# Fitting an antibody to the strands of a Calx-beta domain

A surface built from beta strands poses an awkward chemical problem. It tends to offer few deep pockets, and this one is covered in serines, threonines, glutamines and charged side chains that are already comfortable in water. A binder has to replace that water with well-placed polar partners while finding somewhere to rest its nonpolar groups.

The target is a Calx-beta domain-containing protein from the FCB group of bacteria, and the binder is an antibody Fv with a heavy and a light chain. All structures here are computed, and each outcome comes from how a structure prediction model scores the variant's interface, with nothing measured. Residues are numbered sequentially along each chain, without an antibody numbering scheme.

Target sequence: MDTYKALKSKTVTVAGGGGFSETVTYQVPPAAKTQVGGGSGPVPSPLATSVNTQALVTSLYVCNTSAPTVGAAKLTVQVSNYDASSPVVTTLYSDLYVYGDTTFAVTLNLTLKESDELRVTIDQLGSDIPVIDITIFGIEMVTGVGPHA

Starting design: VH: DVQLQESGPSLVKPSQTLSLTCSVTGDSITRNYNSWIRKFPGNRLEYMGYVNFNGALNYNPSLKSRISITRDTSKNQYYLDLNSVTTEDTATYYCANNPFLYWGQGTLVTVSA VL: DIVLTQSPATLSVTPGNSVSLSCRASQSVENDLHWYQQKSHESPRLLIKFALTLLSGIPSRFSGSGSGTDFTLSINSVETEDFGMYFCQQSEKMPFTFGGGTKLEIK

The predicted pose of the binder on its target:
């Protein structure tokens, strides 16, 4: 049964010293595999039940946990869609500011396929180093069931 | 199709600045990370840093005093400058983008007197 | 810096057999661990992103597993074209780091 959960959670802390950028990425994983064998050495041919995974990304929370006097951070949110042979990167939010002791929260209704990515980039804006908590919520859903060998 | 091509001198003298260009076709450098990576003799890879889609930088701390990465969005190019090189900077230099999915062919730079 | 330790340093295998390559991180990288192949005189090629996801165009005999600190690249029924260097790389924390590599060679 699929449930709402944190798909990705991360605290970003930026080392001082001018221009800094860090990206937190949630990537829709492949469906879980059943693996046979174990221990060290060559692994016997693992068999996998291949199913596709989709994700409904429902919300994004970005909290600048620093004091109000600590510098703001700039937020960019992008999606990388893997269609055909090449990914396509598009921007959902650009140049959003998250000031110290504030939270940016947004409801999303993104359906992402296996291998697609949601990228959250945090840029330092001043000389102060903010501490940013990022949480992405949603549901990972299993679609399709394929035979395995 | 995205393609990356490194260009620049293959021989640099110690104490000089190593300067390389990455030319990108097939996508805009304003949509991805634009990274520099080098491979030393002996197969050790080192991530040097990037200039992001919006011009923000992130450098490997071990290189921070010597490295500069810049870009020209009108030419869809980005650049590496590494100052004060020594023979220990001899390596094959790669540019890469879209979290390392697309790599250039690499260019060997030898630092020798 | 997060240290990635790959083992073994060299793995000799007869084509047709299966192998596993190990990558261990000095601290958790969650699933921000990627696998590359580099053949002689070529650029690295991304095989697996985020520990588990096989890139389009990579043969299905390759698979990845693990999370946190311990990761494995598995090759089911190695073919002659698979020989070369394999590197793991983490993107959890800057500076991004690479493992020392595993050389896969014909036995």
């Amino acid at each position: 049964m699929d449930t709402y959960k944190a798909l990705k959670s991360k605290t970003v802390t930026v080392a001082g010293g001018g221009g800094f950028s860090e990206t937190v990425t949630y990537q829709v994983p492949p469906a879980a595999k059943t693996q046979v064998g174990g221990g060290s050495g060559p692994v016997p041919s693992p068999l996998a039940t291949s199913v596709n995974t989709q994700a409904l990304v429902t919300s994004l929370y970005v909290c600048n946990t620093s004091a109000p006097t600590v510098g703001a951070a700039k937020l960019t949110v992008q999606v990388s869609n893997y269609d055909a042979s090449s990914p396509v990167v598009t921007t959902l939010y650009s140049d959003l500011y998250v000031y110290g002791d504030t939270t940016f929260a947004v409801t999303l209704n993104l359906t992402l396929k296996e291998s697609d990515e949601l990228r959250v980039t945090i840029d330092q804006l001043g000389s102060d180093i903010p501490v940013i908590d990022i949480t992405i919520f949603g549901i990972e859903m299993v679609t399709g069931v394929g035979p395995h060998a | 199709d995205v393609q990356l091509q490194e260009s620049g001198p293959s021989l640099v003298k110690p104490s000089q600045t190593l300067s390389l260009t990455c030319s990108v076709t097939g996508d805009s450098i304003t949509r991805n990370y634009n990274s520099w990576i080098r491979k030393f003799p002996g197969n050790r890879l080192e991530y040097m840093g990037y200039v992001n889609f919006n011009g923000a930088l992130n450098y490997n701390p071990s290189l921070k005093s010597r490295i500069s990465i810049t870009r020209d969005t009108s030419k869809n190019q980005y650049y590496l400058d590494l100052n004060s090189v020594t023979t220990e900077d001899t390596a094959t230099y790669y540019c890469a983008n879209n979290p390392f999915l697309y790599w250039g062919q690499g260019t060997l730079v030898t630092v020798s007197a | 810096d997060i240290v990635l330790t790959q083992s073994p340093a060299t793995l000799s295998v007869t084509p047709g057999n299966s192998v596993s390559l190990s990558c261990r991180a000095s601290q958790s990288v969650e699933n921000d661990l990627h696998w590359y192949q580099q053949k002689s005189h070529e650029s690295p090629r991304l095989l697996i992103k985020f520990a588990l996801t096989l890139l389009s165009g990579i043969p299905s005999r390759f698979s990845g597993s693990g999370s946190g600190t311990d990761f494995t690249l598995s090759i089911n029924s190695v073919e002659t074209e698979d020989f070369g260097m394999y590197f793991c790389q983490q993107s959890e924390k800057m500076p991004f780091t690479f493992g020392g590599g595993t050389k896969l060679e014909i036995k």

## 1. Heavy Phe53→Tyr / heavy Asn54→His / heavy Asn58→Tyr / light Thr53→His

Heavy Phe53 rests on the target's Thr76, Gln78 and Thr121, and heavy Asn54 hydrogen-bonds to Asp123. Heavy Asn58 touches target Phe20 and bonds to the Ser21 backbone, while light Thr53 bonds to target Gln27 and lies against it and Ser115.

The variant ranks far worse than the starting design, and the model cannot place it reliably. Every replacement adds bulk at an existing contact, so crowding is plausible, but no single one can be blamed.

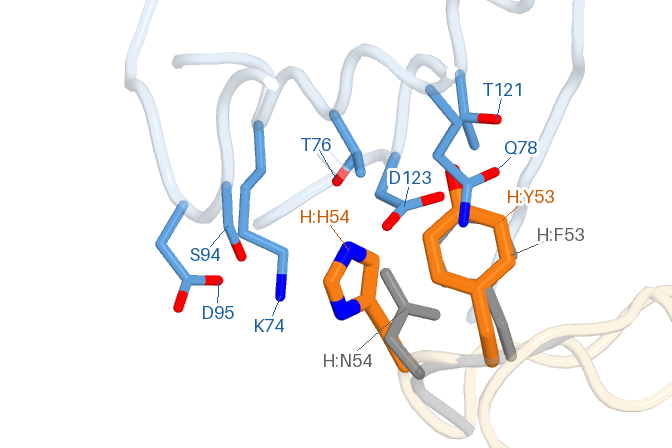
Heavy Phe53→Tyr / Asn54→His overlaid on the earlier pose near target Thr76, Gln78, Thr121 and Asp123, with old side chains gray, new ones orange and target residues blue. The close-ups each come from a single predicted structure, whose polar contacts are dashed; the text goes by what most predictions agree on, which may be fewer bonds.

## 2. Heavy Arg31→Gln

Arg31, in the first heavy-chain binding loop, hydrogen-bonds to the backbone of target Val89. With glutamine, the ranking is about the same. The shorter, neutral side chain only grazes Val89, suggesting that the bond contributes little. The starting design stays.

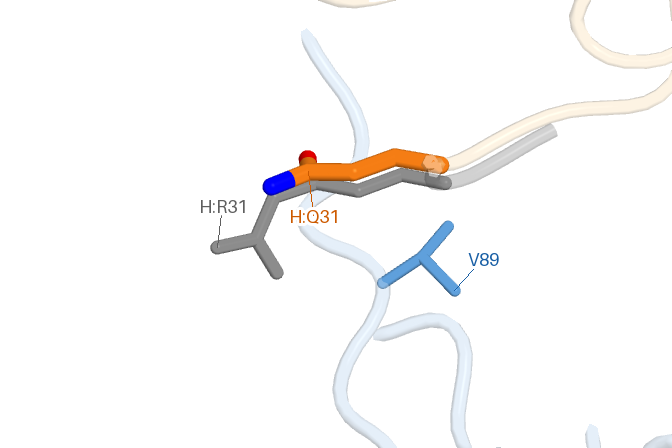
Heavy Arg31→Gln beside target Val89.

## 3. Heavy Ala56→Gly

Ala56, in the second heavy loop, makes only glancing contact with target Ser21 and Asp123. Removing its methyl group gives a design that is superior by the score and becomes the best design so far.

Gly56 is just as peripheral, though it also brushes target Gly19. The hydrogen bond to target Thr23 passes from heavy Tyr33 to heavy Asn52. Glycine allows backbone angles that alanine disfavors, which may help the loop settle against the target.

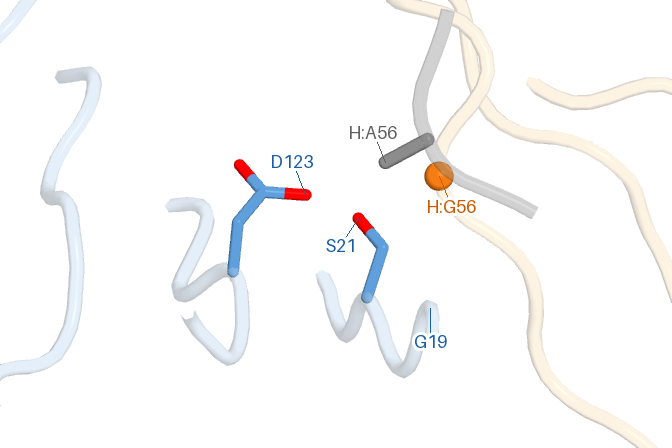
Heavy Ala56→Gly near target Gly19, Ser21 and Asp123.

## 4. Heavy Leu57→Asp

Leu57 pairs its backbone with those of target Gly19 and Ser21, much as neighboring strands do in a sheet. Aspartate ranks far worse than the best design so far, and no dependable pose emerges. Side chains can matter even at a backbone contact: aspartate is a poor strand former, and its charge is costly to shield from water.

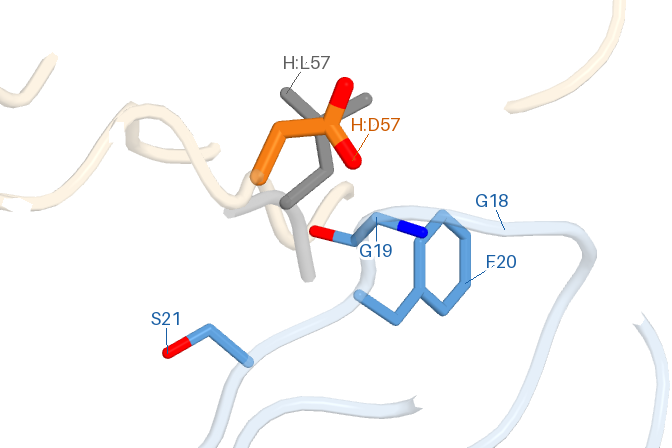
Heavy Leu57→Asp alongside target Gly18, Gly19, Phe20 and Ser21.

## 5. Heavy Tyr50→Asn

Tyr50 lies against target Ser21 and hydrogen-bonds to its backbone. The asparagine variant is inferior by the score and is dropped. Asn50 keeps no steady hold on the target, and heavy Asn32 loses a bond to target Arg119. Asparagine can form hydrogen bonds, but probably lacks the reach to make this one.

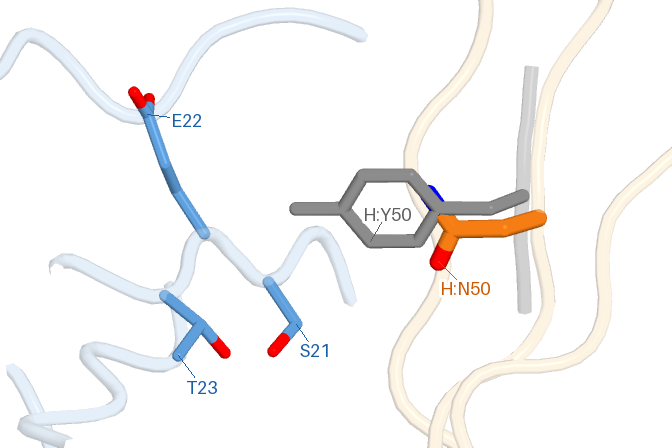
Heavy Tyr50→Asn near target Ser21, Glu22 and Thr23.

## 6. Light Lys49→Phe

Lys49 belongs to the light-chain framework, yet it forms a salt bridge with target Glu117 and a hydrogen bond with Tyr82. Phenylalanine here ranks far worse, leaving the model unsure of the pose. A nonpolar ring can supply neither interaction, and it would likely crowd the glutamate without balancing its charge.

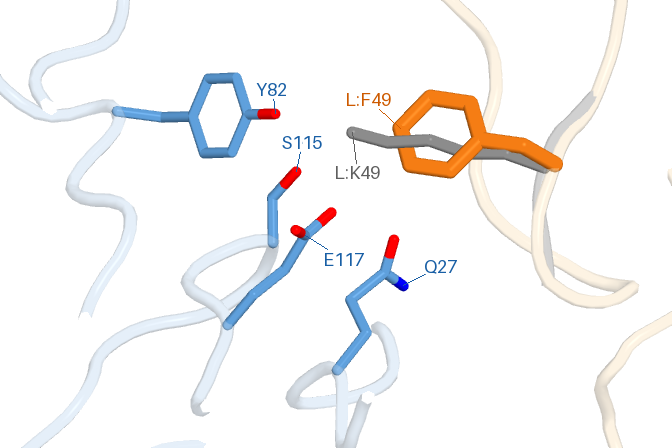
Light Lys49→Phe overlaid on the earlier pose near target Gln27, Tyr82, Ser115 and Glu117.

## 7. Heavy Asn32→Gln / heavy Tyr50→Asp / heavy Leu57→Ile / light Glu30→Ile

Heavy Asn32 bonds to target Arg119, heavy Tyr50 holds Ser21, and heavy Leu57 pairs with the Gly19 and Ser21 backbone. Light Glu30 makes a salt bridge with target Lys8.

By the score, this combination is far inferior, and its placement is uncertain. Shortening Tyr50 is a suspect given step 5, as is removing a partner for Lys8, but their effects cannot be separated.

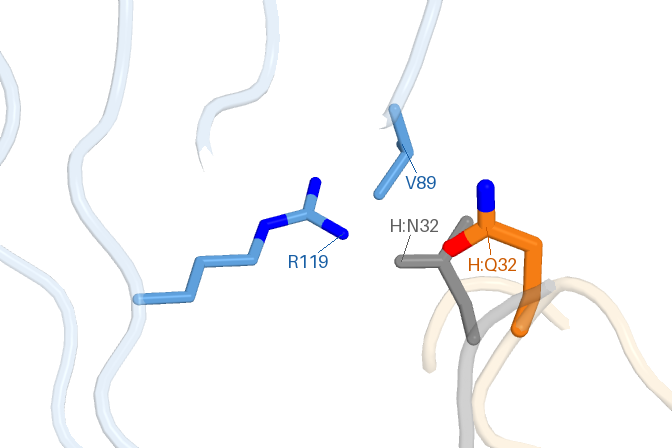
Heavy Asn32→Gln overlaid on the earlier pose near target Val89 and Arg119.

## 8. Heavy Arg31→Ser

In the best design so far, Arg31 only skims target Val89 and Arg119. Serine ranks about level and is not adopted. It retains a faint contact with Arg119, while light Lys49 loses its bond to target Tyr82. Neither that bond nor a long side chain at heavy position 31 seems essential.

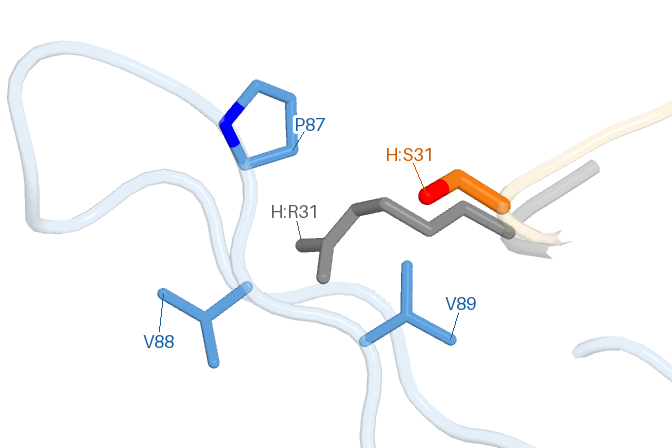
Heavy Arg31→Ser near target Pro87, Val88 and Val89.

## 9. Light Leu52→Val

Leu52, in the second light loop, leans on target Pro30. The valine variant ranks worse. It still touches Pro30, so the contacts do not explain the decline, although a shorter side chain may cover the proline ring less well.

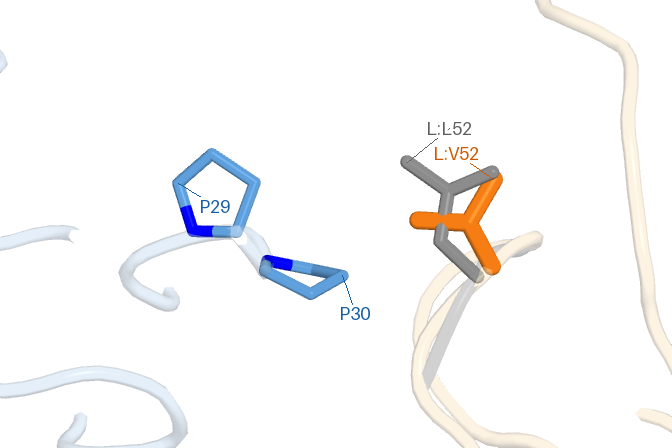
Light Leu52→Val beside target Pro29 and Pro30.

## 10. Heavy Phe53→Lys

The Phe53 ring lies across target Thr76, Gln78 and Thr121. Lysine proves far inferior by the score, with no trustworthy pose. Although these target residues are polar, their methyl and methylene groups can make a platform for a flat ring. A flexible, charged chain probably fits that platform poorly.

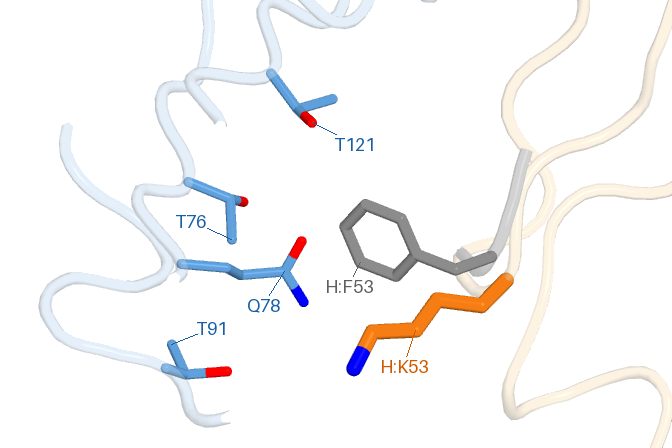
Heavy Phe53→Lys overlaid on the earlier pose near target Thr76, Gln78 and Thr121.

## 11. Heavy Tyr33→Thr

Tyr33 has had no steady target contact since step 3. Threonine ranks better, making this the best design so far.

Thr33 does not engage the target either, and heavy Tyr50 stops packing against target Ser21, so the contacts offer no explanation. Removing a large ring may ease the arrangement of the neighboring loops.

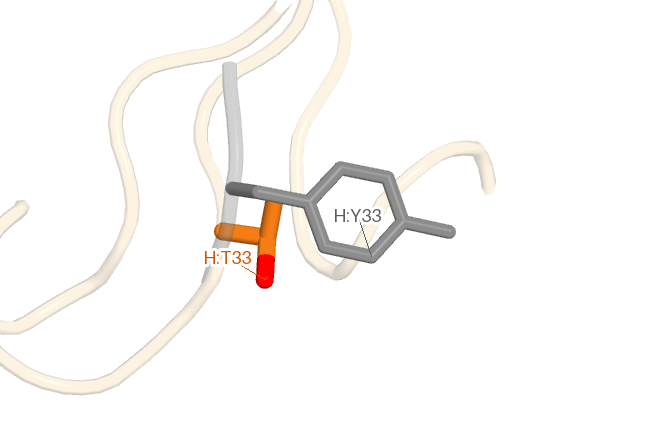
Heavy Tyr33→Thr, with no target residue close enough to be drawn.

## 12. Heavy Leu57→Phe / heavy Pro99→Gln / heavy Phe100→Leu / light Asp32→Glu

Heavy Leu57 makes the backbone pairing with target Gly19 and Ser21. Pro99 and Phe100, in the third heavy loop, have no lasting target contacts, and light Asp32 forms a salt bridge with target Lys8. The variant is superior by the score, and all four replacements carry forward.

Phe57 keeps the pairing and also packs against Gly19. Gln99 hydrogen-bonds to target Thr25 and lies along Arg119, Leu100 stays out of contact, and light Glu32 preserves the salt bridge. Heavy Arg31 gains a backbone bond to target Gln78 and heavy Tyr50 packs on Ser21 again, while heavy Asn58 loses its Ser21 bond. The added contacts at positions 57 and 99 may explain the gain, but the credit belongs to the group.

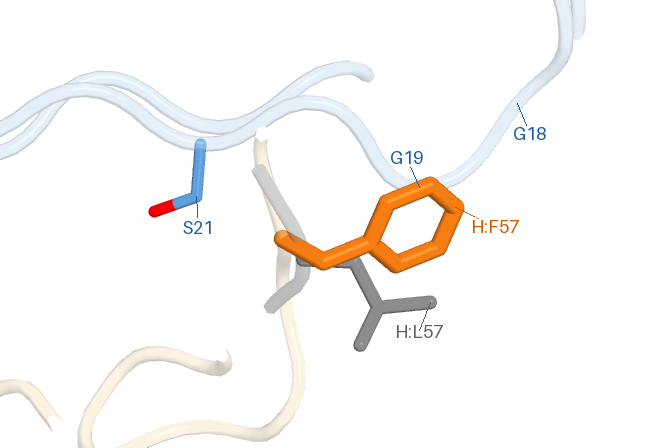
Heavy Leu57→Phe alongside target Gly18, Gly19 and Ser21.

## 13. Heavy Asn32→Gly

Asn32 now makes only marginal contact with target Arg119. Glycine leaves the ranking essentially unchanged and is not kept. Gly32 is similarly marginal, and heavy Gln99 switches its hydrogen bond from target Thr25 to Arg119, perhaps an even trade.

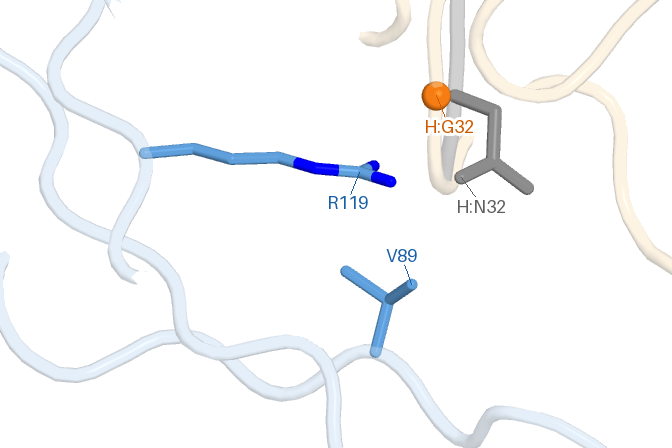
Heavy Asn32→Gly near target Val89 and Arg119.

## 14. Heavy Arg31→Ser / heavy Asn54→Tyr / heavy Gln99→His / light Phe50→Gln

Heavy Arg31 bonds through its backbone to target Gln78, heavy Asn54 bonds to Asp123, and heavy Gln99 engages Thr25 and Arg119. Light Phe50 covers target Thr25 and Gln27.

Together the replacements rank far worse, and the model finds no convincing pose. Ser31 was tolerated in step 8, which casts suspicion on the other three. As in step 1, a ring replaces Asn54, but neither step isolates that change.

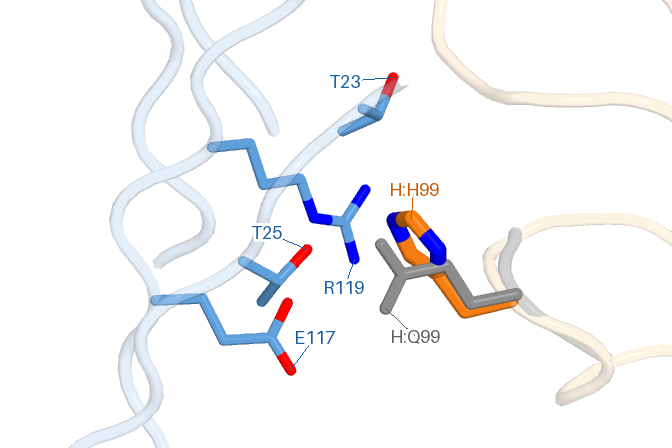
Heavy Gln99→His overlaid on the earlier pose near target Thr23, Thr25, Glu117 and Arg119.

## 15. Heavy Asn52→Leu / heavy Phe53→Tyr / heavy Phe57→Leu / light Thr53→Asn

Heavy Asn52 hydrogen-bonds to target Ser21 and Thr23, heavy Phe53 sits on Thr76, Gln78 and Thr121, and heavy Phe57 pairs with the Gly19 and Ser21 backbone while packing on Gly19. Light Thr53 bonds to target Gln27 and touches Ser115. This set is inferior by the score, so the best design so far stands.

Heavy Leu52 gives up its hydrogen bonds and touches target Thr121. Heavy Tyr53 stays on Thr76 and Gln78 and bonds to Thr121, while Leu57 keeps the pairing but packs on Phe20. Light Asn53 rests on target Gln27 and bonds to Ser115 and the Val28 backbone. Heavy Asn58 regains its Ser21 bond and yields Phe20 to heavy Tyr59 and Lys64. The new contacts may not make up for those Asn52 provided, though any of the replacements could be responsible.

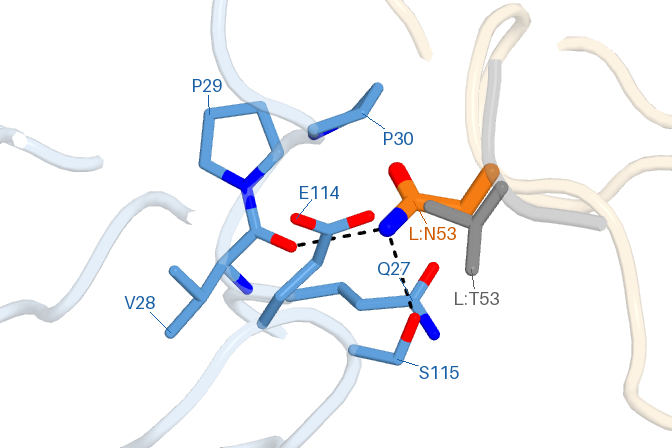
Light Thr53→Asn near target Gln27, Val28 and Ser115.

## What this target wants from a binder

The overall best is the design from step 12. It carries heavy Tyr33→Thr / Ala56→Gly / Leu57→Phe / Pro99→Gln / Phe100→Leu and light Asp32→Glu, ranks far better than the start, and has a confidently predicted interface.

Final design: VH: DVQLQESGPSLVKPSQTLSLTCSVTGDSITRNTNSWIRKFPGNRLEYMGYVNFNGGFNYNPSLKSRISITRDTSKNQYYLDLNSVTTEDTATYYCANNQLLYWGQGTLVTVSA VL: DIVLTQSPATLSVTPGNSVSLSCRASQSVENELHWYQQKSHESPRLLIKFALTLLSGIPSRFSGSGSGTDFTLSINSVETEDFGMYFCQQSEKMPFTFGGGTKLEIK

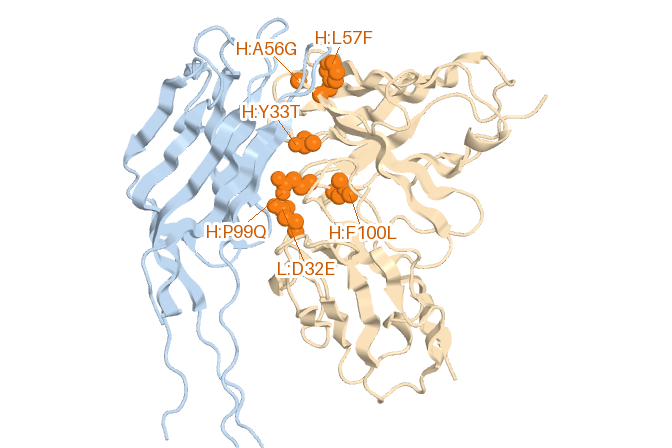
The whole final complex, with the target pale blue, the binder pale orange and side chains that differ from the start as orange spheres.

The predictions favor a second heavy loop that pairs backbone to backbone with target Gly19 and Ser21, with glycine at position 56 and a large nonpolar residue at 57. Around it, they favor heavy Tyr50 reaching Ser21 and heavy Phe53 lying on Thr76, Gln78 and Thr121. Heavy Asn52, Asn54 and Gln99 supply hydrogen bonds to the target's strands, although none was tested alone. Heavy position 33 does better with threonine than tyrosine, while 31 and 32 tolerate smaller side chains.

On the light chain, the predictions favor Lys49 opposite target Glu117 and leucine at 52 against Pro30. The best design also keeps light Phe50 over target Thr25 and Gln27, light Thr53 bonded to Gln27, and an acidic residue at light 32 facing Lys8.

The changes to avoid, by these predictions, are lysine at heavy 53, aspartate at heavy 57, a short side chain at heavy 50 or light 52, and a nonpolar ring in place of light Lys49.